# Mutating a minibinder against a pyridoxamine 5'-phosphate oxidase-related protein

The target was a pyridoxamine 5'-phosphate oxidase-related FMN-binding protein from Actinomycetes, possibly a single domain of it.

Target sequence: MTEGERDRQLQVLDVDECYRLLATEQIGRLGVNAEHYPLIFPVNFALDGTTIVIRTDTGTKLSAADHANVTFEVDQIDRGTRAGWSVLVRGLAEEVTAEHRAELVERTRASGVEPWAPGEHGHWMRLIPQQISGRRIVPGRLPPAFEPAAYP

Starting minibinder, 89 residues: MKYLIMSDEQMKKVAEEAKKDPKLKKLLKKRKVKDSKDLLFYIAYHADPRPFNGKVMFNFDNEEVQSNELLIAVKEIAIKHGAEFIEED

The predicted pose of the binder on its target:
């Protein structure tokens, strides 16, 4: 009987499953240290291989993320079953502008990130993953209330 | 499949050596790589980094990476500092 069998409510995800889950979503939450706070804001994203490409209209706050350590989180929670998953990425980010190499700019824009909100979305970033972790609340029985400690 | 596996410390050592070696400085300048963070972004562009066991695996399984003089030097320096280079079928 494996450690992951029916009596477990929380599953630790491997890297492949984390990337598979990221690929199913288009909005995540970027964490940056700015203005003396850990700021978190929603961003549109897509994967370019293992790199996360981010598109946003938040130009001034993005300067704090350029060449800086950032976090990135994506989740999907079903309120009815109180089941779902989350993925956290830690890594280094760079803003990609027209002054970068043409091939990098073209590849970044070709990732296909489409903004869902109206407004100017002229800022592109690449997040180079250094650590990735994920958790899933396993369906198959009615879970107890979602526990805060399920996140690392 | 060919992977170079580097810890954070090994990546720093690669960047430090690249700043000091005249041959590597030339390669960095040719590729417009100014500092250690720019080198990581350059490696990541070509060799899709993937986190694993507290380290990062870089995919070296393509002809462009295997013929890139800067990436070859990165691999050699990393291995000198204990990085693993692995091949899987």
């Amino acid at each position: 009987m494996t450690e992951g069998e029916r009596d477990r409510q929380l599953q630790v995800l491997d890297v492949d499953e984390c990337y598979r889950l990221l690929a199913t979503e288009q909005i995540g939450r970027l964490g940056v240290n700015a203005e003396h706070y850990p700021l978190i804001f929603p961003v549109n994203f897509a994967l370019d291989g293992t790199t996360i490409v981010i598109r946003t209209d938040t130009g001034t706050k993005l300067s704090a993320a350029d060449h800086a350590n950032v976090t990135f989180e994506v989740d999907q929670i079903d309120r009815g079953t109180r089941a779902g998953w989350s993925v956290l990425v830690r890594g280094l980010a760079e803003e990609v502008t027209a002054e970068h190499r043409a091939e990098l700019v073209e590849r970044t824009r070709a990732s296909g990130v489409e903004p869902w909100a109206p407004g100017e979305h002229g800022h592109w970033m690449r997040l180079i993953p250094q650590q990735i972790s994920g958790r899933r609340i396993v369906p198959g029985r009615l879970p107890p209330a979602f526990e805060p400690a399920a996140y690392p | 499949m060919k992977y170079l596996i580097m810890s954070d410390e090994q990546m720093k050592k690669v960047a430090e050596e690249a700043k000091k070696d005249p041959k590597l400085k030339k390669l960095l300048k040719k590729r417009k790589v100014k500092d250690s963070k720019d080198l990581l972004f350059y490696i990541a562009y070509h060799a899709d980094p993937r986190p694993f066991n507290g380290k990062v695996m870089f995919n070296f399984d393509n002809e462009e990476v295997q013929s890139n003089e800067l990436l070859i030097a990165v691999k050699e320096i990393a291995i000198k500092h204990g990085a693993e280079f692995i091949e899987e079928d």

The site centred on target strands carrying His67, Leu92, Glu94 and the stretch from Ile128 to Ile132. Nearby were a loop bearing Thr50 and helices bearing Val15, Asp16, Leu104 and Arg107. The starting binder met this surface mainly through helix 3 and strand 2.

All structures and binding effects described here were predicted computationally, and none was measured. Each step added mutations to the best design so far, called the incumbent.

## Step 1: Y45N and P49D

After Y45N and P49D, the binder was predicted to hold the target far more loosely than the starting design did. In binder helix 3, Tyr45 had rested against target Glu103, Leu104 and Arg107. In strand 2, Pro49 had touched target Ile128 and Pro129 and made a backbone hydrogen bond to Thr50.

The mutant could not be placed reliably, so its contacts were unknown. Trading two rings for small polar groups may have removed useful packing. Neither mutation was kept.

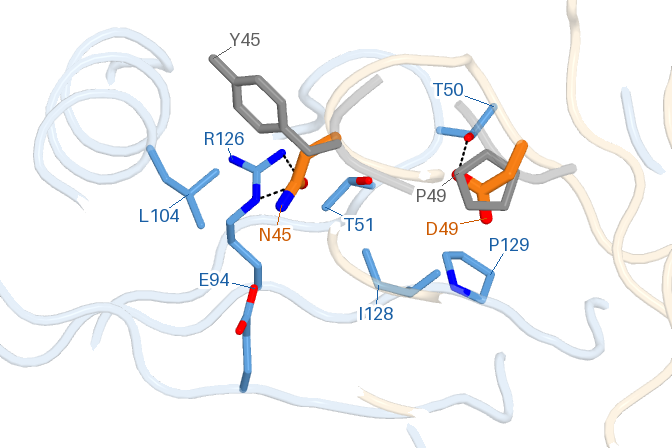
Y45N and P49D, with old side chains in gray, new ones in orange, and target residues including Thr50, Leu104 and Ile128 in blue. Each close-up shows one of several predicted models, with close polar atoms joined by dashes; the text goes by what most predictions agree on, which may be fewer bonds.

## Step 2: A44P and Y45F

My read on A44P with Y45F was a large expected loss in affinity. Binder Pro44 still touched target Ile128, as alanine had, but the binder shifted. Its Phe45 lay against target Glu94, His100, Leu104, Arg126 and Ile128, and helix 3 lost contacts with target His67.

Proline lacks the backbone NH that a helix needs for hydrogen bonding, so distortion of helix 3 was a plausible cause. The starting design remained the incumbent.

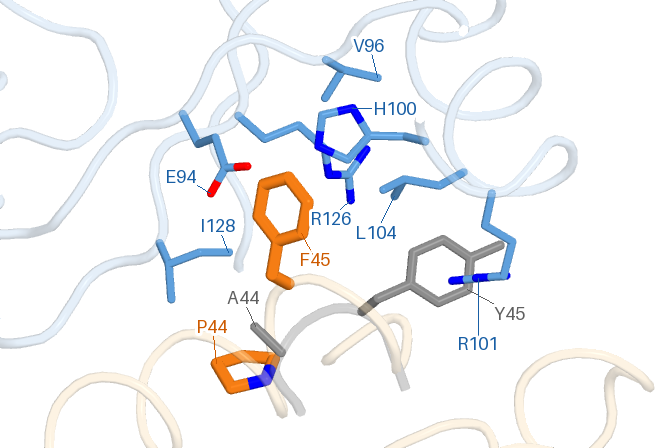
A44P and Y45F beside target Glu94, His100, Leu104, Arg126 and Ile128.

## Step 3: L40F and Y45F

For complex formation, the modelled consequence of L40F and Y45F was a gain. In binder helix 3, Leu40 had reached only target Leu92, whereas Phe40 also reached Ile128 and Gln130. Binder Phe45 preserved the tyrosine's contacts. In the following loop, Asp48 exchanged its salt bridge with target Arg107 for hydrogen bonds to target Thr50.

The larger side chain at position 40 may have covered the hydrophobic strand surface better, although this step did not isolate it. The double mutant became the incumbent.

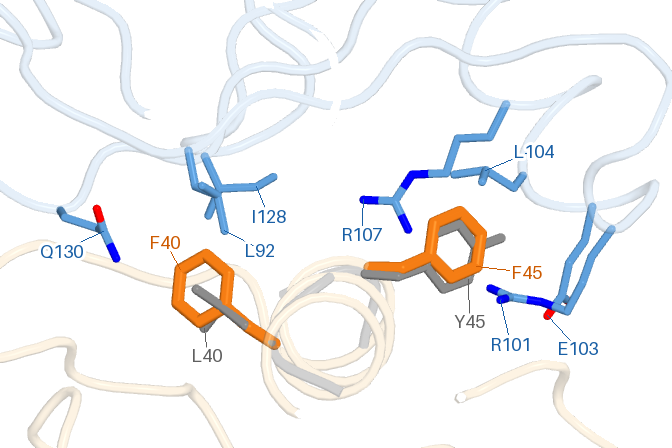
L40F and Y45F with target Leu92, Leu104, Arg107, Ile128 and Gln130.

## Step 4: F45Y and D48E

Predicted binding improved after F45Y and D48E. The restored binder Tyr45 met target Glu103, Leu104 and Arg107 just as phenylalanine had. In the binder's loop, Glu48 still touched target Thr50 and bonded to its backbone, but lacked aspartate's bond to its side chain. Binder Tyr42 also lost touch with target Arg101.

These contacts did not explain the gain. Both mutations were carried forward, leaving an incumbent that differed from the start by L40F and D48E.

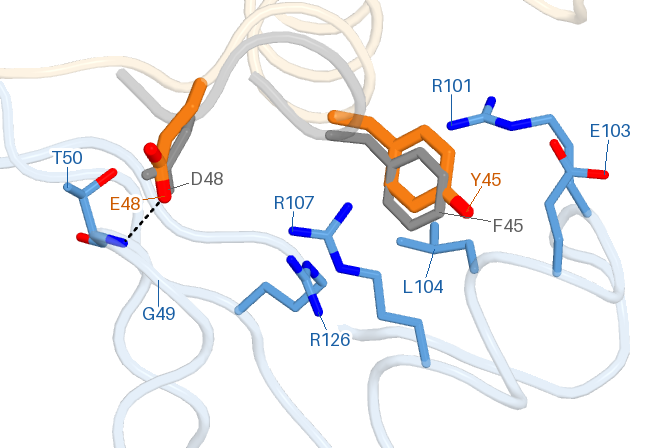
F45Y and D48E near target Thr50, Glu103, Leu104 and Arg107.

## Step 5: Y45V and P51F

The computed effect of Y45V and P51F on binding was strongly negative. In binder strand 2, Pro51 had nestled against target Pro129, Gln130, Gln131 and Ile132, while binder Tyr45 had leaned on the target helix around Leu104. No dependable arrangement emerged for the mutant.

Phenylalanine may have been too bulky for the proline's place, and valine is both shorter than tyrosine and poorly suited to helices. Either could have contributed, and both were discarded.

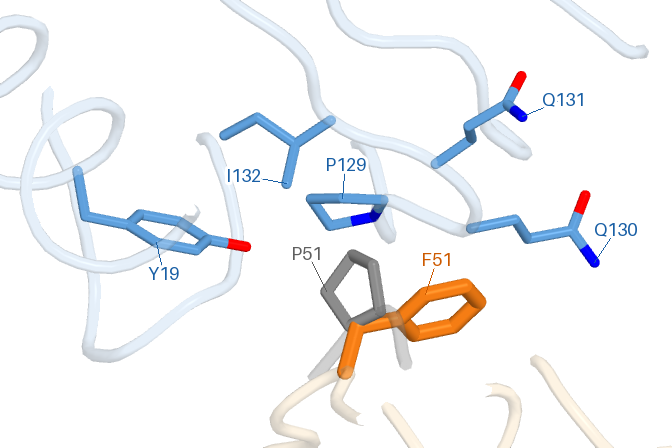
P51F with target Tyr19 and Pro129 through Ile132.

## Step 6: P49L and P51N

With P49L and P51N, the binder was expected to grip the target much more weakly than the incumbent. Binder Pro49 had contacted target Thr50 and Ile128, and Pro51 had covered the target's Pro129 to Ile132 stretch. The new complex was too uncertain for its contacts to be read.

Proline restricts the backbone and offers a compact nonpolar surface, so replacing both may have cost strand 2 its shape as well as its fit. The incumbent stood.

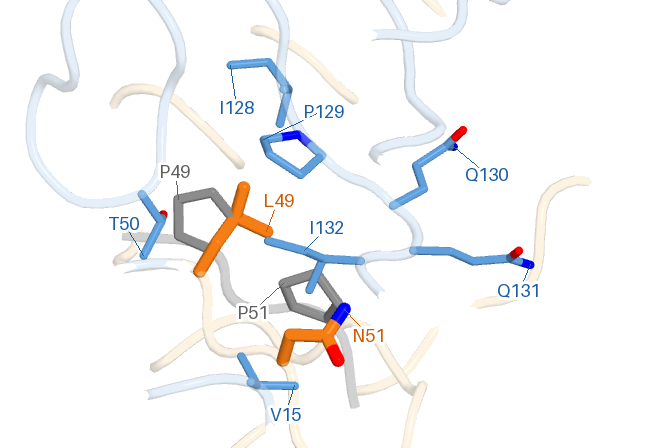
P49L and P51N beside target Thr50 and Ile128 through Ile132.

## Step 7: K37D and R50L

I read the prediction for K37D and R50L as probably no real difference in affinity. In binder helix 3, Asp37 kept lysine's contact with target Leu92 but gave up its packing and hydrogen bond with His67. In strand 2, Leu50 lost arginine's salt bridge to target Asp16, stayed against Val15 and added Tyr19.

New hydrogen bonds from binder Tyr45 to target Glu94 and from binder His46 to target Arg101 may have offset the losses. The mutations were not adopted.

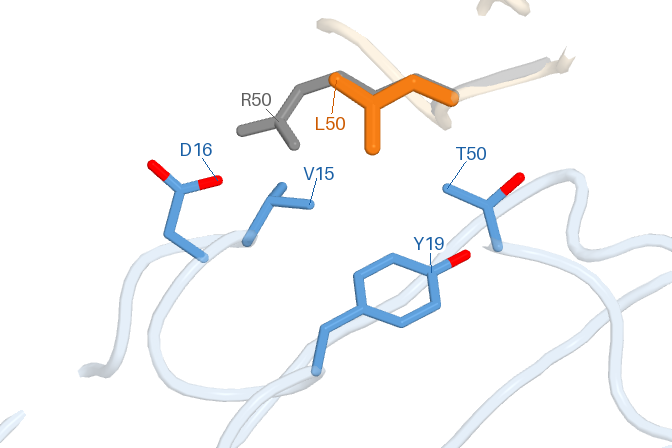
R50L among target Val15, Asp16, Tyr19 and Thr50.

## Step 8: R50Y and E88K

R50Y and E88K brought a predicted gain in complex formation. Binder Tyr50 lay against target Val15, as arginine had, and replaced the salt bridge to Asp16 with a hydrogen bond. Binder Tyr45 gained a hydrogen bond to target Glu94 and packing against Glu94 and Arg126. Position 88, in binder strand 4, made no lasting target contact before or after.

Tyrosine plausibly suited this spot by offering a ring to the valine and a hydroxyl to the aspartate, though a longer-range charge effect from E88K could not be excluded. Both mutations entered the incumbent.

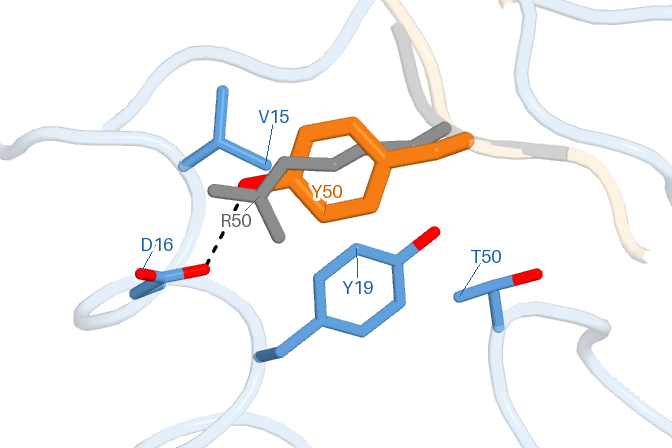
R50Y with target Val15, Asp16, Tyr19 and Thr50.

## Step 9: D35F and K37R

Modelled binding deteriorated sharply after D35F and K37R. The binder's loop residue Asp35 had only grazed target His67, whereas Phe35 lay against Glu99. Binder Arg37 left the lysine's partners, target His67 and Leu92, for a salt bridge with Glu94.

The binder shifted, and its Phe40 came away from target Leu92 and Ile128. The new salt bridge apparently could not make up for the lost hydrophobic packing. The incumbent was retained.

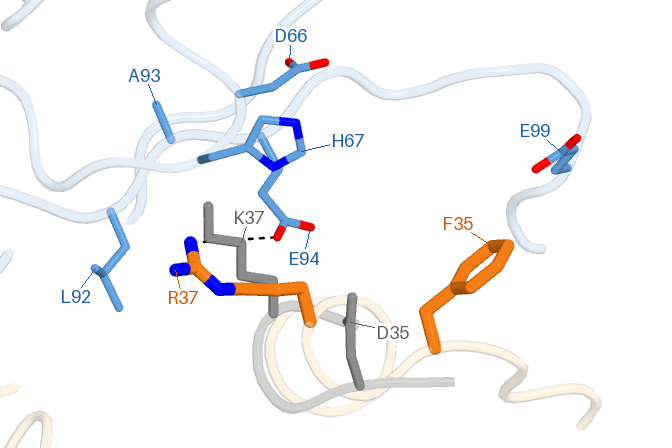
D35F and K37R, with the old binder overlaid on the new pose, near target His67, Leu92, Glu94 and Glu99.

## Step 10: D8E and H81Y

The predicted effect of D8E and H81Y on binding was neutral. In binder helix 1, Asp8 had hydrogen-bonded to target Gln130, but the longer Glu8 found no stable partner. Position 81, in binder helix 5, had no persistent target contact as either residue.

This suggested that the Asp8 bond was dispensable. Neither mutation was carried forward.

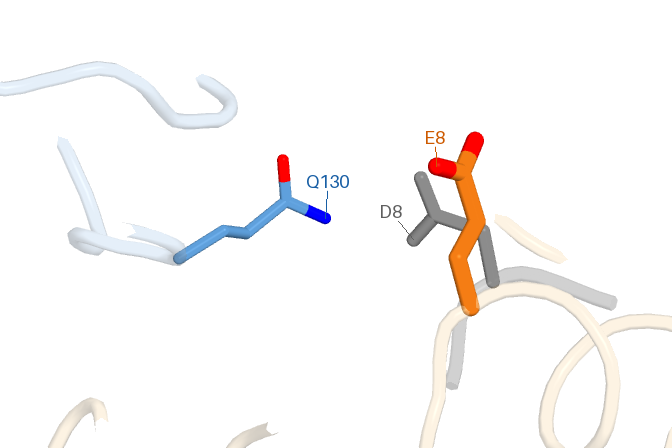
D8E beside target Gln130.

## Step 11: K37A and F41Y

After K37A and F41Y, the binder's computed hold on the target was far looser than the incumbent's. In binder helix 3, Phe41 had sat among target His67, Leu92, Ala93, Glu94 and Ile128. Tyr41 instead hydrogen-bonded to the backbone of target Glu94 and Arg126 and moved toward Val96 and Leu104. Binder Ala37 touched target Glu94 in place of His67 and Leu92.

In this displaced pose, binder Phe40 lost target Leu92 and Ile128. The added hydroxyl may have drawn the helix toward polar partners, or removing the lysine may have let it slide. The pair was rejected.

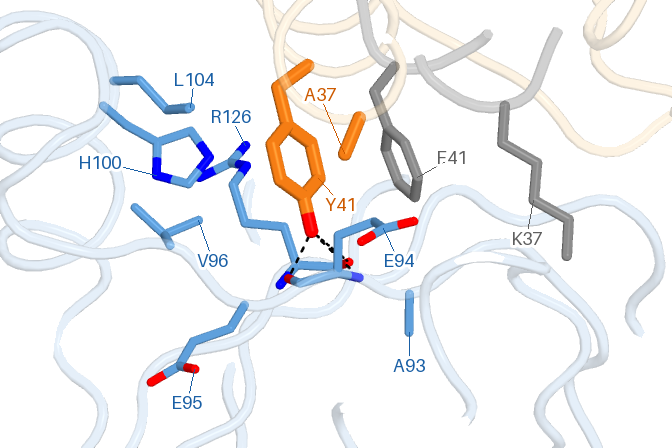
K37A and F41Y with target Glu94, Val96, Leu104 and Arg126.

## Step 12: A44W and F52M

My read on A44W with F52M was a large predicted drop in affinity. Binder Ala44 had touched only target Ile128, while Trp44 also reached Thr51, Leu104 and Arg126. Its neighbour Tyr45 lost contact with target Arg126. Position 52, in binder strand 2, merely brushed target Gln130 in both designs.

Tryptophan may have crowded a place where the helix ran close to the target, although F52M could also have disturbed the binder's own packing. The incumbent was unchanged.

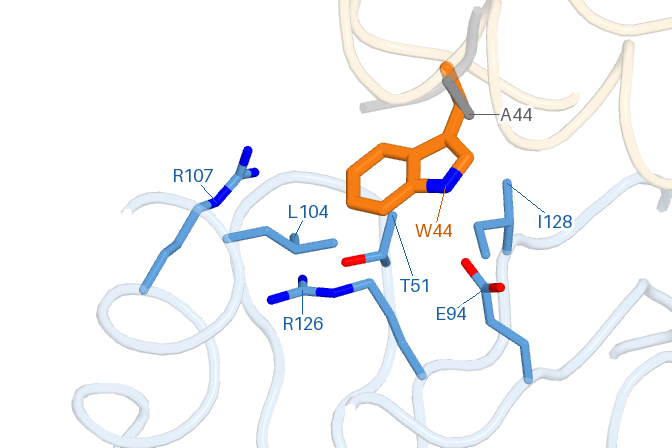
A44W among target Thr51, Leu104, Arg126 and Ile128.

## Step 13: F41Y and E48F

The expected consequence of F41Y and E48F for complex formation was a heavy loss. Binder Phe41 had covered the target patch around Leu92 and Ile128, and in this incumbent Glu48 had bonded to both the backbone and side chain of target Thr50. The mutant had no trustworthy placement.

A phenylalanine side chain could not have made those bonds. F41Y had also now appeared in two large losses, casting suspicion on its hydroxyl without isolating it. Both mutations were dropped.

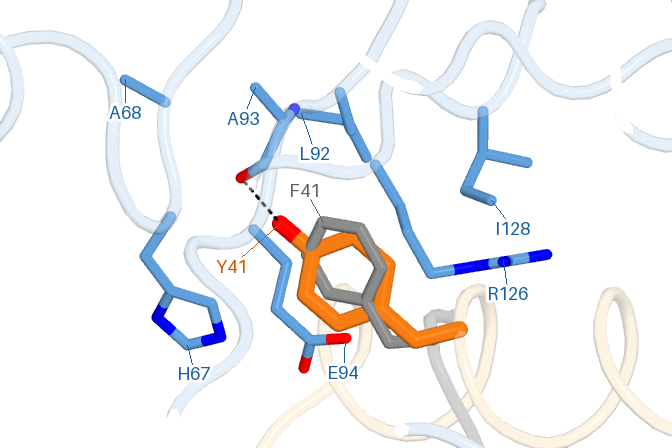
F41Y near target His67, Leu92, Ala93, Glu94 and Ile128.

## Step 14: D35L and F41E

Computed binding deteriorated greatly after D35L and F41E. Binder Leu35 lost aspartate's slight contact with target His67. Binder Glu41 hydrogen-bonded to target His100 and touched Leu104, but abandoned Leu92 and Ile128 and brought its negative charge close to Glu94. Binder Lys37 and Phe40 lost contacts too.

Charge repulsion and the missing aromatic ring offered a likely explanation. The incumbent stayed.

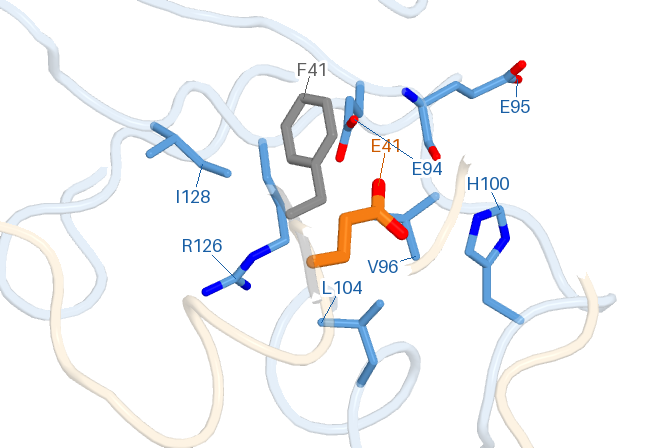
F41E beside target Glu94, His100, Leu104 and Ile128.

## Step 15: F40M and Y45E

Together, F40M and Y45E had a neutral effect on predicted binding. Binder Met40 kept target Leu92 and Ile128 but no longer reached Gln130. Binder Glu45 gave up target Glu94 and Arg126, stayed against Leu104 and formed a salt bridge with Arg101. Binder Phe52 gained a backbone hydrogen bond with target Gln130, while binder Tyr50 lost its bond to target Asp16.

These exchanges seemed to balance, suggesting that neither mutated position strictly required a ring. The mutations were not kept.

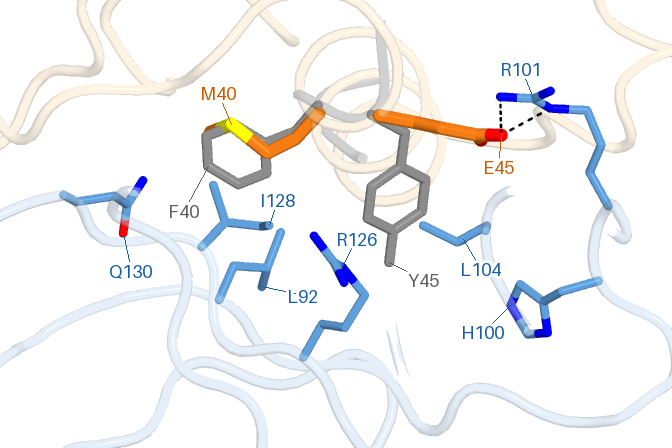
F40M and Y45E with target Leu92, Arg101, Leu104 and Ile128.

## The final design

The best design came from step 8 and carried L40F, D48E, R50Y and E88K. It was predicted to bind far better than the starting design, and its interface was modelled with confidence.

Final sequence: MKYLIMSDEQMKKVAEEAKKDPKLKKLLKKRKVKDSKDLFFYIAYHAEPYPFNGKVMFNFDNEEVQSNELLIAVKEIAIKHGAEFIEKD

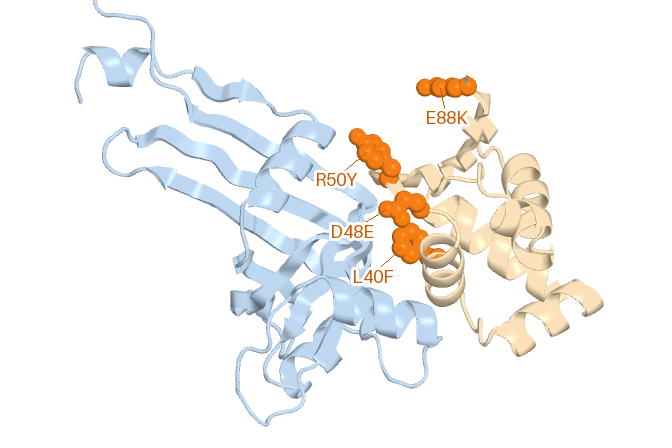
The whole final complex, with the target in pale blue, the binder in pale orange and side chains that differ from the start as orange spheres.

## What this target wants from a binder

The predictions favored hydrophobic cover from helix 3 over target Leu92 and Ile128: phenylalanine at binder position 41, a large nonpolar residue such as phenylalanine or methionine at 40, and a small alanine at 44. They also favored keeping binder Pro49 and Pro51 along the target strand from Ile128 to Ile132.

Around that core, the preferred design had Glu48 bonding to target Thr50, and Tyr50 spanning target Val15 and Asp16. Binder position 45 accepted tyrosine, phenylalanine or glutamate, each able to reach target Leu104. The hydrogen bonds from binder Asp8 and Lys37 appeared expendable.

Because mutations came in pairs, the cautions remained inferences. The predictions argued against a hydroxyl or negative charge at binder position 41, proline or great bulk at 44, short side chains at 45, and replacement of the strand 2 prolines. Above all, they disfavored new contacts gained by pulling helix 3 away from target His67, Leu92 and Ile128.